# Designing a minibinder for an AsnC-family regulator

An arginine projects from a strand of the target, an AsnC-family transcriptional regulator, placing a positive charge in a site otherwise rich in hydrophobic and small polar side chains. A 63-residue minibinder meets this site with its first helix and a short strand. All structures and binding changes described here are a computer's predictions rather than observations.

Target sequence: MAKVEYNLDQIDLQILRIMQDNARTNNADIARELGMAPSAILERVKKLEQKNIILQYNAKINPAAVDQKLLSFIFIKANDIIGEQGVGILLAEIPEVQEVHDIAGDDGYLIKVRTNDSSGLVDLMRNTFSKIDGIISTRTTIVLQTVKEEQKVVIPE

Starting binder: GRSKREILEEALEVALQLGGFDQPVPPPPDASPERKAEAERVAKEAEKRNKIEIAELRRMLAQ

A model of the two together, with the target as the first chain:
Amino acid sequence: MAKVEYNLDQIDLQILRIMQDNARTNNADIARELGMAPSAILERVKKLEQKNIILQYNAKINPAAVDQKLLSFIFIKANDIIGEQGVGILLAEIPEVQEVHDIAGDDGYLIKVRTNDSSGLVDLMRNTFSKIDGIISTRTTIVLQTVKEEQKVVIPE
Amino acid sequence: GRSKREILEEALEVALQLGGFDQPVPPPPDASPERKAEAERVAKEAEKRNKIEIAELRRMLAQ
Repeated sequence: MAKVEYNLDQIDLQILRIMQDNARTNNADIARELGMAPSAILERVKKLEQKNIILQYNAKINPAAVDQKLLSFIFIKANDIIGEQGVGILLAEIPEVQEVHDIAGDDGYLIKVRTNDSSGLVDLMRNTFSKIDGIISTRTTIVLQTVKEEQKVVIPE
Repeated sequence: GRSKREILEEALEVALQLGGFDQPVPPPPDASPERKAEAERVAKEAEKRNKIEIAELRRMLAQ
């Protein structure tokens, strides 16, 4: 498989570290921290966005504050009869499903699901997942506590 | 936040309503006899695991 190289220099990596820690850090503050002109920072950030190195900017919301109190992981064994990635695509369209991963092993998906409570999860299983052709079985794991849930990636030096 | 006991109670409720955490999908009525036999084996194994998991949740809540 051909290797994709993005050619990031040390300034780019520093910008990514600052922005990943707090994306509301404006270009002037980044410039001051790095000893550079704000226009130079703006140009680099625009290139990082254009190259799809910075994919998007999102707020991280506390799920409990919006009554999304139950976190579950579900292993879905599937026969992708609908086509290449048909079951996975259908799963990704479900609003309660935050992540869909095609995982190694027995032809399955691992999905991350948030609902308000047990009734919400049961309804989702009975009324939504049941209607997806190609699902052979599901196995549900209820999360008792989230010790760490982080979207940051390690940025090498 | 929610206590671990409250979450365990919700987990038990999910398991009781669904019959467990392992949910095999039944084969269609016109499936081959071989497909139906395999589905029966899978369902029996899931039922065994589900009973064990429900019993364990009840033990954890009894503490």

Each candidate edits the running best, initially the starting binder, and is compared with it. Below, residues numbered up to 63 are the binder's, and all higher numbers are the target's.

## Candidate 1

Q: Could you say whether p.Phe21Glu with p.Asp22Asn is favourable for binding?

A: No, it is predicted to be unfavourable, and the starting design stays. In that design, loop residue Phe21 rests against the target's Thr140 and Ile142 and forms a backbone hydrogen bond with Thr140, while strand residue Asp22 lies against Arg139. The edited binder cannot be placed reliably, so its contacts are unknown. Losing a hydrophobic ring or an acid beside the arginine could each contribute.

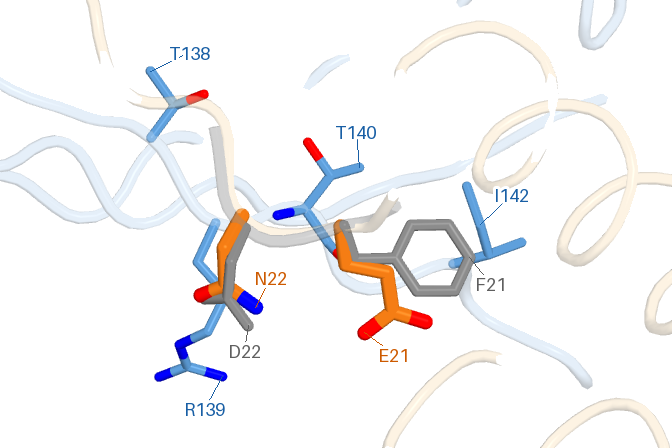
Edits p.Phe21Glu and p.Asp22Asn near the target's Arg139, Thr140 and Ile142, with old side chains gray, new ones orange and target residues blue. Only one of the repeated predictions is pictured each time, with dashes for its possible hydrogen bonds; the text counts only contacts that most of the models share.

## Candidate 2

Q: Do p.Ile7Phe and p.Gln23His damage the interface?

A: Yes, predicted binding suffers, and neither is kept. In the first helix, Phe7 meets the target's Leu144 as isoleucine did. In the strand, His23 keeps the backbone hydrogen bond to Thr138. Lys4 even gains contact with Leu144, so the contacts do not explain the decline.

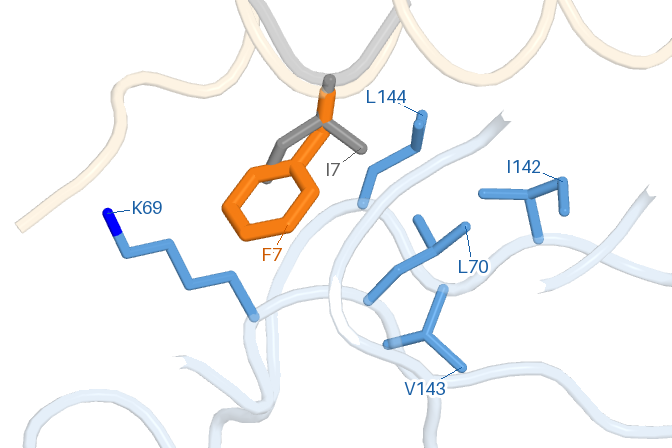
Edit p.Ile7Phe beside the target's Leu70, Ile142 and Leu144.

## Candidate 3

Q: Quick question: does p.Glu10Gln improve binding?

A: Yes, predicted binding goes up, and this becomes the running best. Glu10, in the first helix, sits against the target's Asp117 and Ser118. Glutamine keeps both neighbours, although the hydrogen bond to the Ser118 backbone goes, as does the one from Arg2 to the Lys69 backbone. Replacing an acid with a similarly shaped amide plausibly relieves repulsion from Asp117.

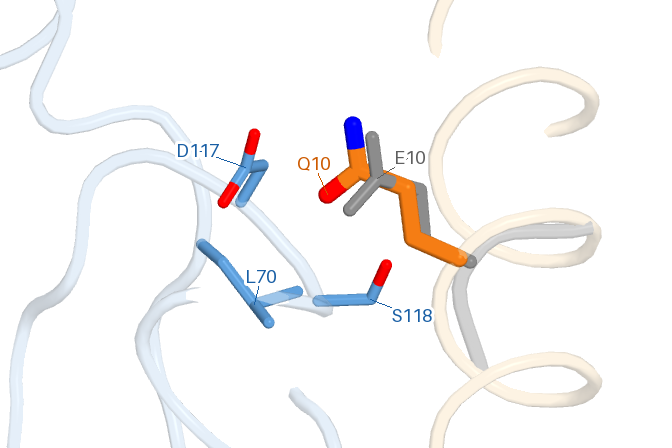
Edit p.Glu10Gln beside the target's Leu70, Asp117 and Ser118.

## Candidate 4

Q: Would dropping p.Asp22Ser with p.Val25Ile mean missing a better binder?

A: No, it is expected to bind about the same, so the running best stays. Asp22 forms a salt bridge with the target's Arg139 in the running best, whereas serine only grazes Thr138 and Arg139. In the loop after the strand, Ile25 preserves valine's contacts with Ile135 and Ile136, including the backbone hydrogen bond to Ile136. Gln23 gains contact with Met125. The salt bridge may be dispensable, or its loss offset.

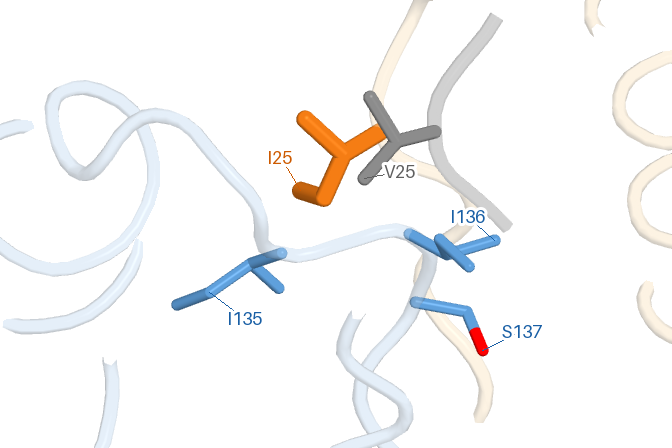
Edit p.Val25Ile beside the target's Ile135, Ile136 and Ser137.

## Candidate 5

Q: Is the p.Ala11Ser and p.Gln17Val variant a stronger binder than the running best?

A: No, it is modelled as weaker and is set aside. Both positions lie in the first helix. Ala11 nestles against the target's Ile142, but serine only brushes Ile142 and Leu144. Val17 retains glutamine's contact with Val122 and backbone hydrogen bond to Arg126. A hydroxyl may suit the hydrophobic patch poorly, and valine is a poorer helix former, so either could be responsible.

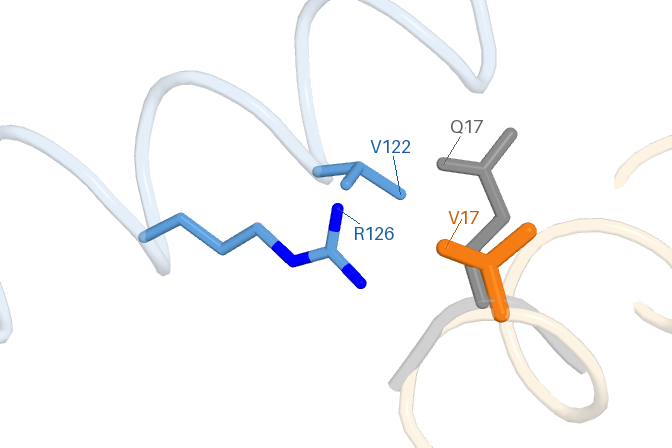
Edit p.Gln17Val beside the target's Val122 and Arg126.

## Candidate 6

Q: The claim is that p.Asp22Gly beats the running best. Agree or disagree?

A: Disagree; predicted binding is about equal, and the edit is not kept. Glycine gives up the salt bridge to the target's Arg139 and scarcely reaches it or Thr138. Elsewhere, Glu38 forms a salt bridge with Lys77, while Arg2 approaches the like-charged Lys69. Even as a lone edit, removing this side chain appears to cost little overall.

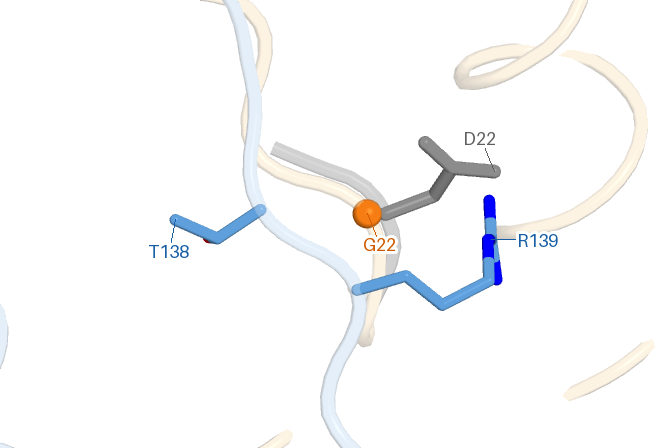
Edit p.Asp22Gly beside the target's Thr138 and Arg139.

## Candidate 7

Q: Would you call p.Lys4Pro with p.Val25Ile a favourable change?

A: No, the prediction is unfavourable, and the running best stands. Lys4, early in the first helix, only skims the target's Leu144 here, and proline has no lasting contact. Ile25 again preserves the interactions with Ile135 and Ile136. Since p.Val25Ile was tolerated in candidate 4, proline is the likelier culprit, perhaps because it disturbs the helix.

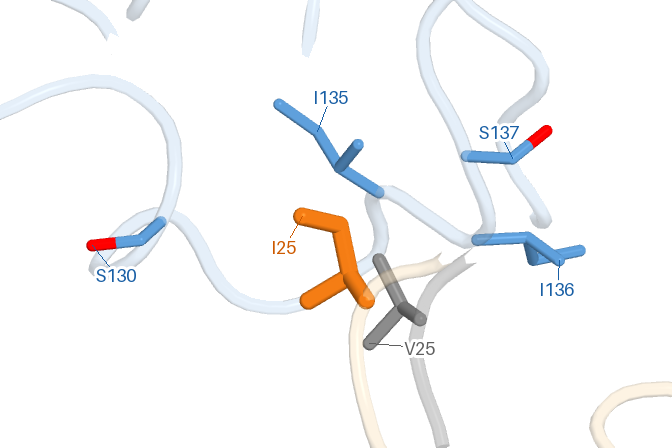
Edit p.Val25Ile among the target's Ser130, Ile135, Ile136 and Ser137.

## Candidate 8

Q: Can you tell me whether p.Gln10His harms the interface?

A: Yes, computed binding suffers, so glutamine stays. Histidine keeps the contacts with the target's Asp117 and Ser118 and adds Leu70, while Glu13 gains a hydrogen bond to Ser118. More contact does not help here. Avoiding negative charge is apparently not enough, and the rigid ring may fit less comfortably than a flexible amide.

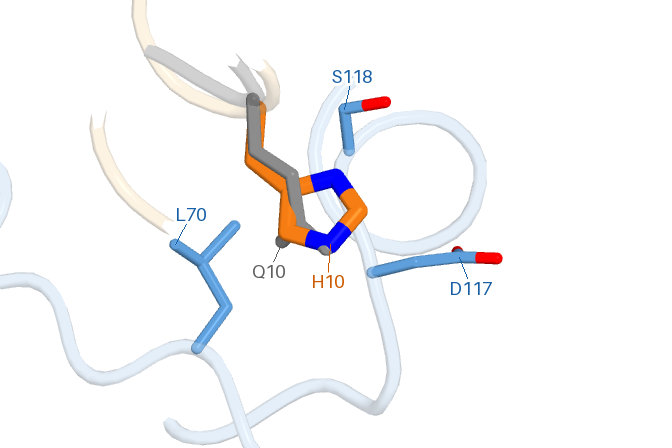
Edit p.Gln10His beside the target's Leu70, Asp117 and Ser118.

## Candidate 9

Q: Do p.Glu38Gln and p.Glu53Asp make the binder hold the target better?

A: Yes, modelled binding rises, and both join the running best. These positions are in the second helix. Glu38 has no persistent target contact, whereas Gln38 settles against Ile136. The shorter Asp53 keeps glutamate's salt bridge with Arg139. Arg35 also reaches Ile136, and Gln23 meets Met125. A neutral amide may sit more easily beside hydrophobic Ile136, but the edits' contributions cannot be separated.

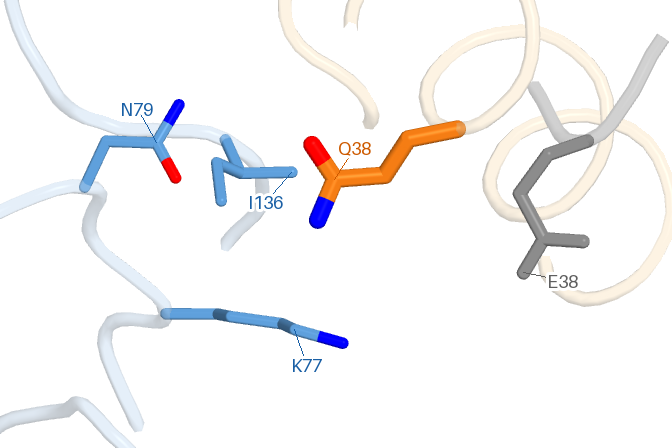
Edit p.Glu38Gln near the target's Lys77, Asn79 and Ile136.

## Candidate 10

Q: If p.Asp22Ser with p.Ala39Gly left the panel, would a better binder go with it?

A: Yes, it is predicted to bind better and becomes the running best. Ser22 replaces aspartate's salt bridge to the target's Arg139 with a hydrogen bond. Position 39, in the second helix, makes no sustained target contact as alanine or glycine. Serine may suffice because Asp53 already pairs with the arginine. However, p.Asp22Ser brought no clear gain in candidate 4, so the glycine or the changed background may matter.

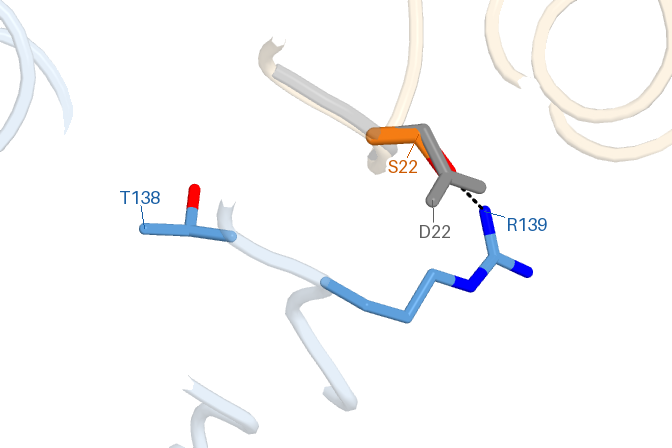
Edit p.Asp22Ser beside the target's Thr138 and Arg139.

## Candidate 11

Q: Is the p.Val25Ile variant stronger than the running best?

A: No, it is computed to be equivalent, and valine stays. Isoleucine keeps the contacts with the target's Ile135 and Ile136 and the backbone hydrogen bond, and extends to Ser130. Val42 also touches Ile136. Tested alone, the extra carbon seems to be accommodated without reward.

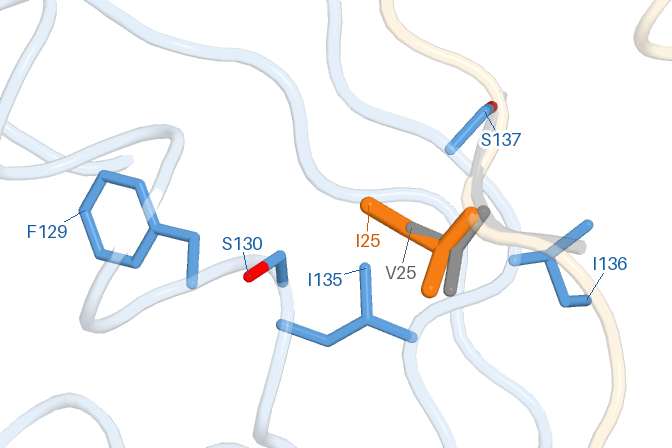
Edit p.Val25Ile near the target's Phe129, Ser130, Ile135 and Ile136.

## Candidate 12

Q: Suppose someone says p.Phe21Arg with p.Arg35Leu gives a better binder. Do you agree?

A: No, predicted binding is far worse, and both are discarded. Arg21 keeps the backbone pairing with the target's Thr140 and adds hydrogen bonds to that backbone and Thr141, but it leaves Ile142 and crowds the like-charged Arg139. In the second helix, Leu35 loses arginine's contact with Ile136 and just grazes Asn79. Gln38 also leaves Ile136, though Val42 reaches it. Repulsion and lost packing plausibly outweigh the new bonds.

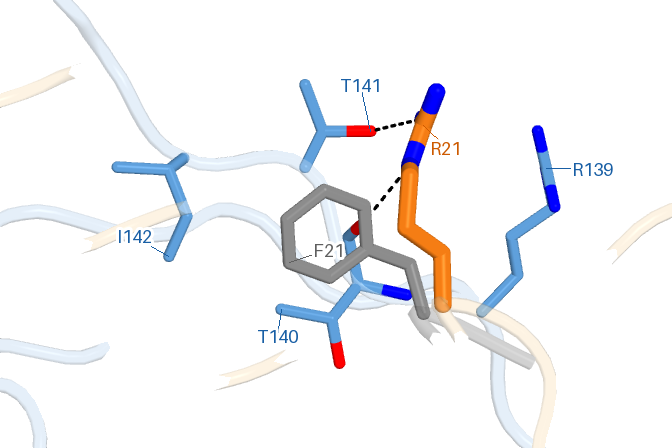
Edit p.Phe21Arg beside the target's Arg139, Thr140, Thr141 and Ile142.

## Candidate 13

Q: Could you say whether p.Phe21Leu is favourable?

A: It is predicted to be neutral, so phenylalanine stays. Leucine maintains the backbone hydrogen bond with the target's Thr140 but gives up the ring's packing against Thr140 and Ile142. Val14 now contacts Ile142, possibly compensating. An aromatic ring therefore seems optional when the replacement is also hydrophobic.

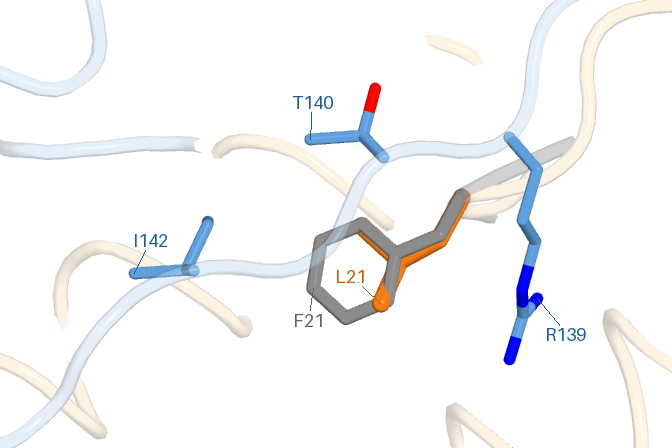
Edit p.Phe21Leu beside the target's Arg139, Thr140 and Ile142.

## Candidate 14

Q: Does p.Lys4Arg damage the interface?

A: No, binding is expected to hold at about the same level, and lysine stays. In the current running best, Lys4 touches and hydrogen-bonds to the target's Gln145, whereas arginine leans on Leu144. This end of the helix appears to accept either long, basic side chain.

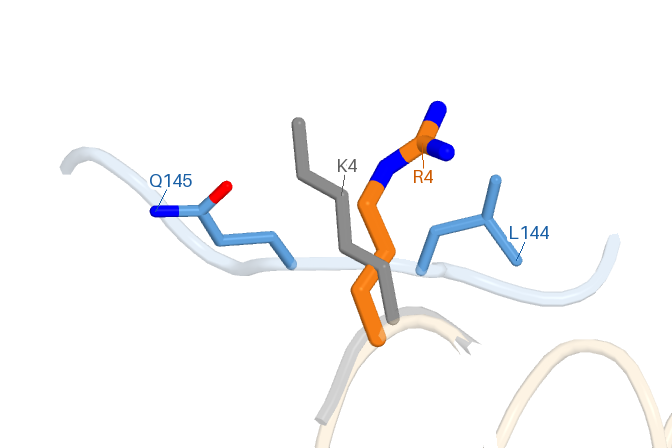
Edit p.Lys4Arg beside the target's Leu144 and Gln145.

## Candidate 15

Q: Briefly, do p.Gln17Trp and p.Asp53Ser improve binding?

A: No, the modelled binding is far worse, and neither is carried forward. Trp17 keeps the contact with the target's Val122 and the backbone hydrogen bond to Arg126. Ser53 loses aspartate's salt bridge to Arg139, and Ser22's hydrogen bond to that arginine disappears too, along with Gln23's contact with Met125. Leaving Arg139 without these partners is a plausible cause, though tryptophan's bulk may contribute.

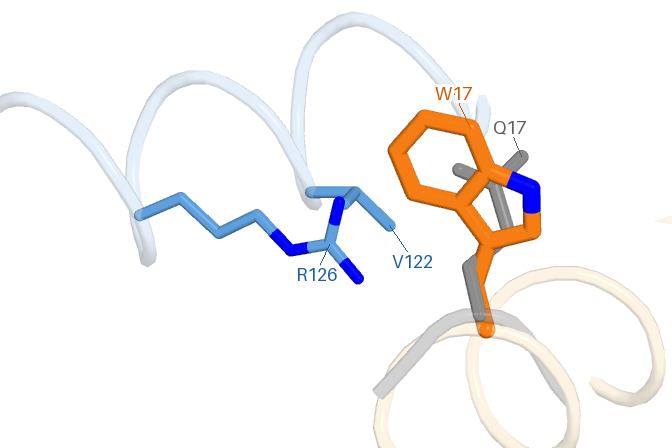
Edit p.Gln17Trp beside the target's Val122 and Arg126.

## Candidate 16

Q: Would skipping p.Leu18Asp with p.Val25Leu mean missing a better binder?

A: No, predicted binding declines steeply, so the running best stays. Leu18, in the first helix, lies against the target's Val122, Met125 and Arg126. Aspartate still touches Val122 and gains a salt bridge with Arg126, but loses Met125. Leu25 retains Ile135 and the backbone bond to Ile136, yet no longer packs against Ile136. Both edits reduce hydrophobic contact, which the salt bridge apparently cannot replace.

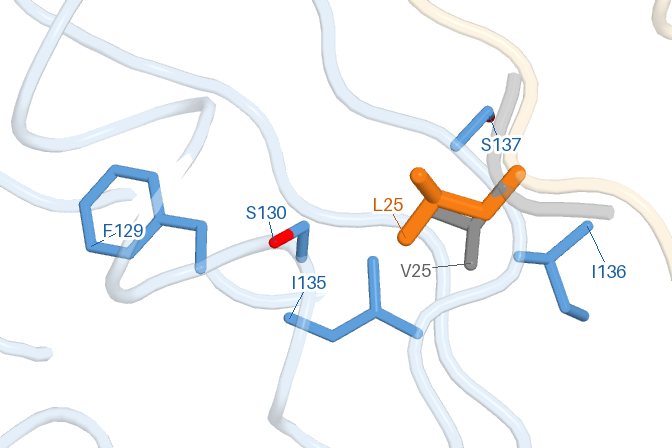
Edit p.Val25Leu near the target's Phe129, Ser130, Ile135 and Ile136.

## Candidate 17

Q: Is the p.Ala11Tyr and p.Phe21Gln variant stronger than the running best?

A: No, it is computed to be far weaker and is not kept. Tyr11 extends beyond alanine's contact with the target's Ile142 to Thr140 and Thr141, hydrogen-bonding to the Thr140 backbone. Gln21 keeps only its backbone pairing with Thr140, and Glu13 loses contact with Ser118. Leucine lost the same packing at position 21 harmlessly, which points to tyrosine's bulk, glutamine's polarity, or both.

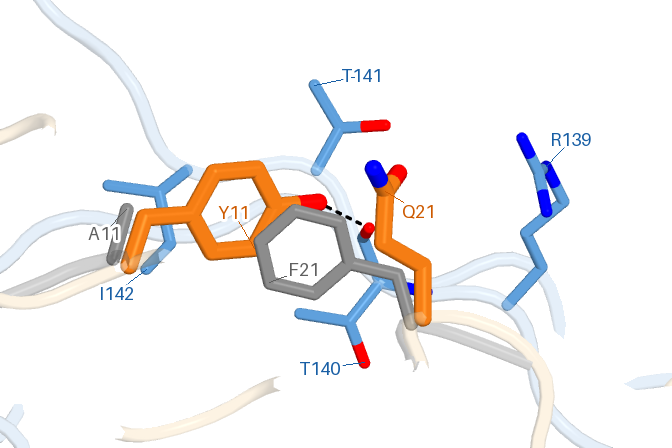
Edits p.Phe21Gln and p.Ala11Tyr near the target's Thr140, Thr141 and Ile142.

## Candidate 18

Q: The claim is that p.Glu13Asn with p.Gln23Tyr improves on the running best. Agree or disagree?

A: Disagree; it is predicted to bind worse, and both are left out. In the first helix, Asn13 keeps glutamate's contact with the target's Ser118 and adds a hydrogen bond to it. Tyr23 preserves the backbone bond to Thr138 but loses glutamine's contact with Met125. A ring may suit position 23 poorly, as candidate 2 also suggests, though neither candidate tests it alone.

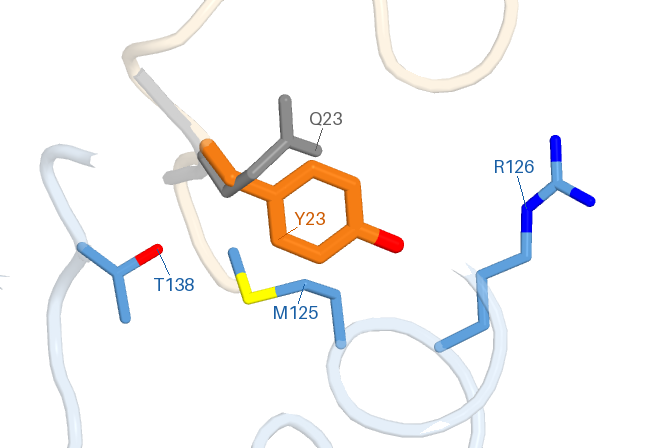
Edit p.Gln23Tyr near the target's Met125, Arg126 and Thr138.

## What this target wants

The best design overall is candidate 10, carrying p.Glu10Gln, p.Asp22Ser, p.Glu38Gln, p.Ala39Gly and p.Glu53Asp. It is predicted to bind far better than the starting design, with a confidently modelled interface.

Final binder: GRSKREILEQALEVALQLGGFSQPVPPPPDASPERKAQGERVAKEAEKRNKIDIAELRRMLAQ

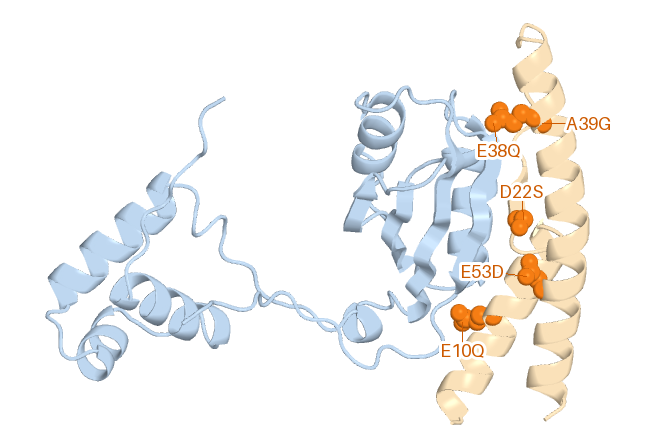
The final complex, with the target pale blue, the binder pale orange and side chains that differ from the start as orange spheres.

The predictions favour a hydrophobic face on the first helix: Ile7 and Leu8 against the target's Leu144, a small Ala11 against Ile142, and Val14 and Leu18 across the helix bearing Val122. Beside Asp117, they prefer Gln10 to either glutamate or histidine.

Binder positions 21, 23 and 25 pair through their backbones with the target's Thr140, Thr138 and Ile136. The preferred side chains are phenylalanine or leucine at 21, glutamine at 23, and valine or isoleucine at 25. From the second helix, Arg35 and Gln38 cover Ile136, and an acid at 53 pairs with Arg139, while position 22 can be small and uncharged.

The predictions caution against charged or polar residues at 18 and 21, proline at 4, rings at 7, 11, 17 and 23, and losing the acid at 53. These warnings come from paired edits, so each is tentative. Across the site, extra hydrogen bonds and salt bridges do not appear to repay lost hydrophobic fit.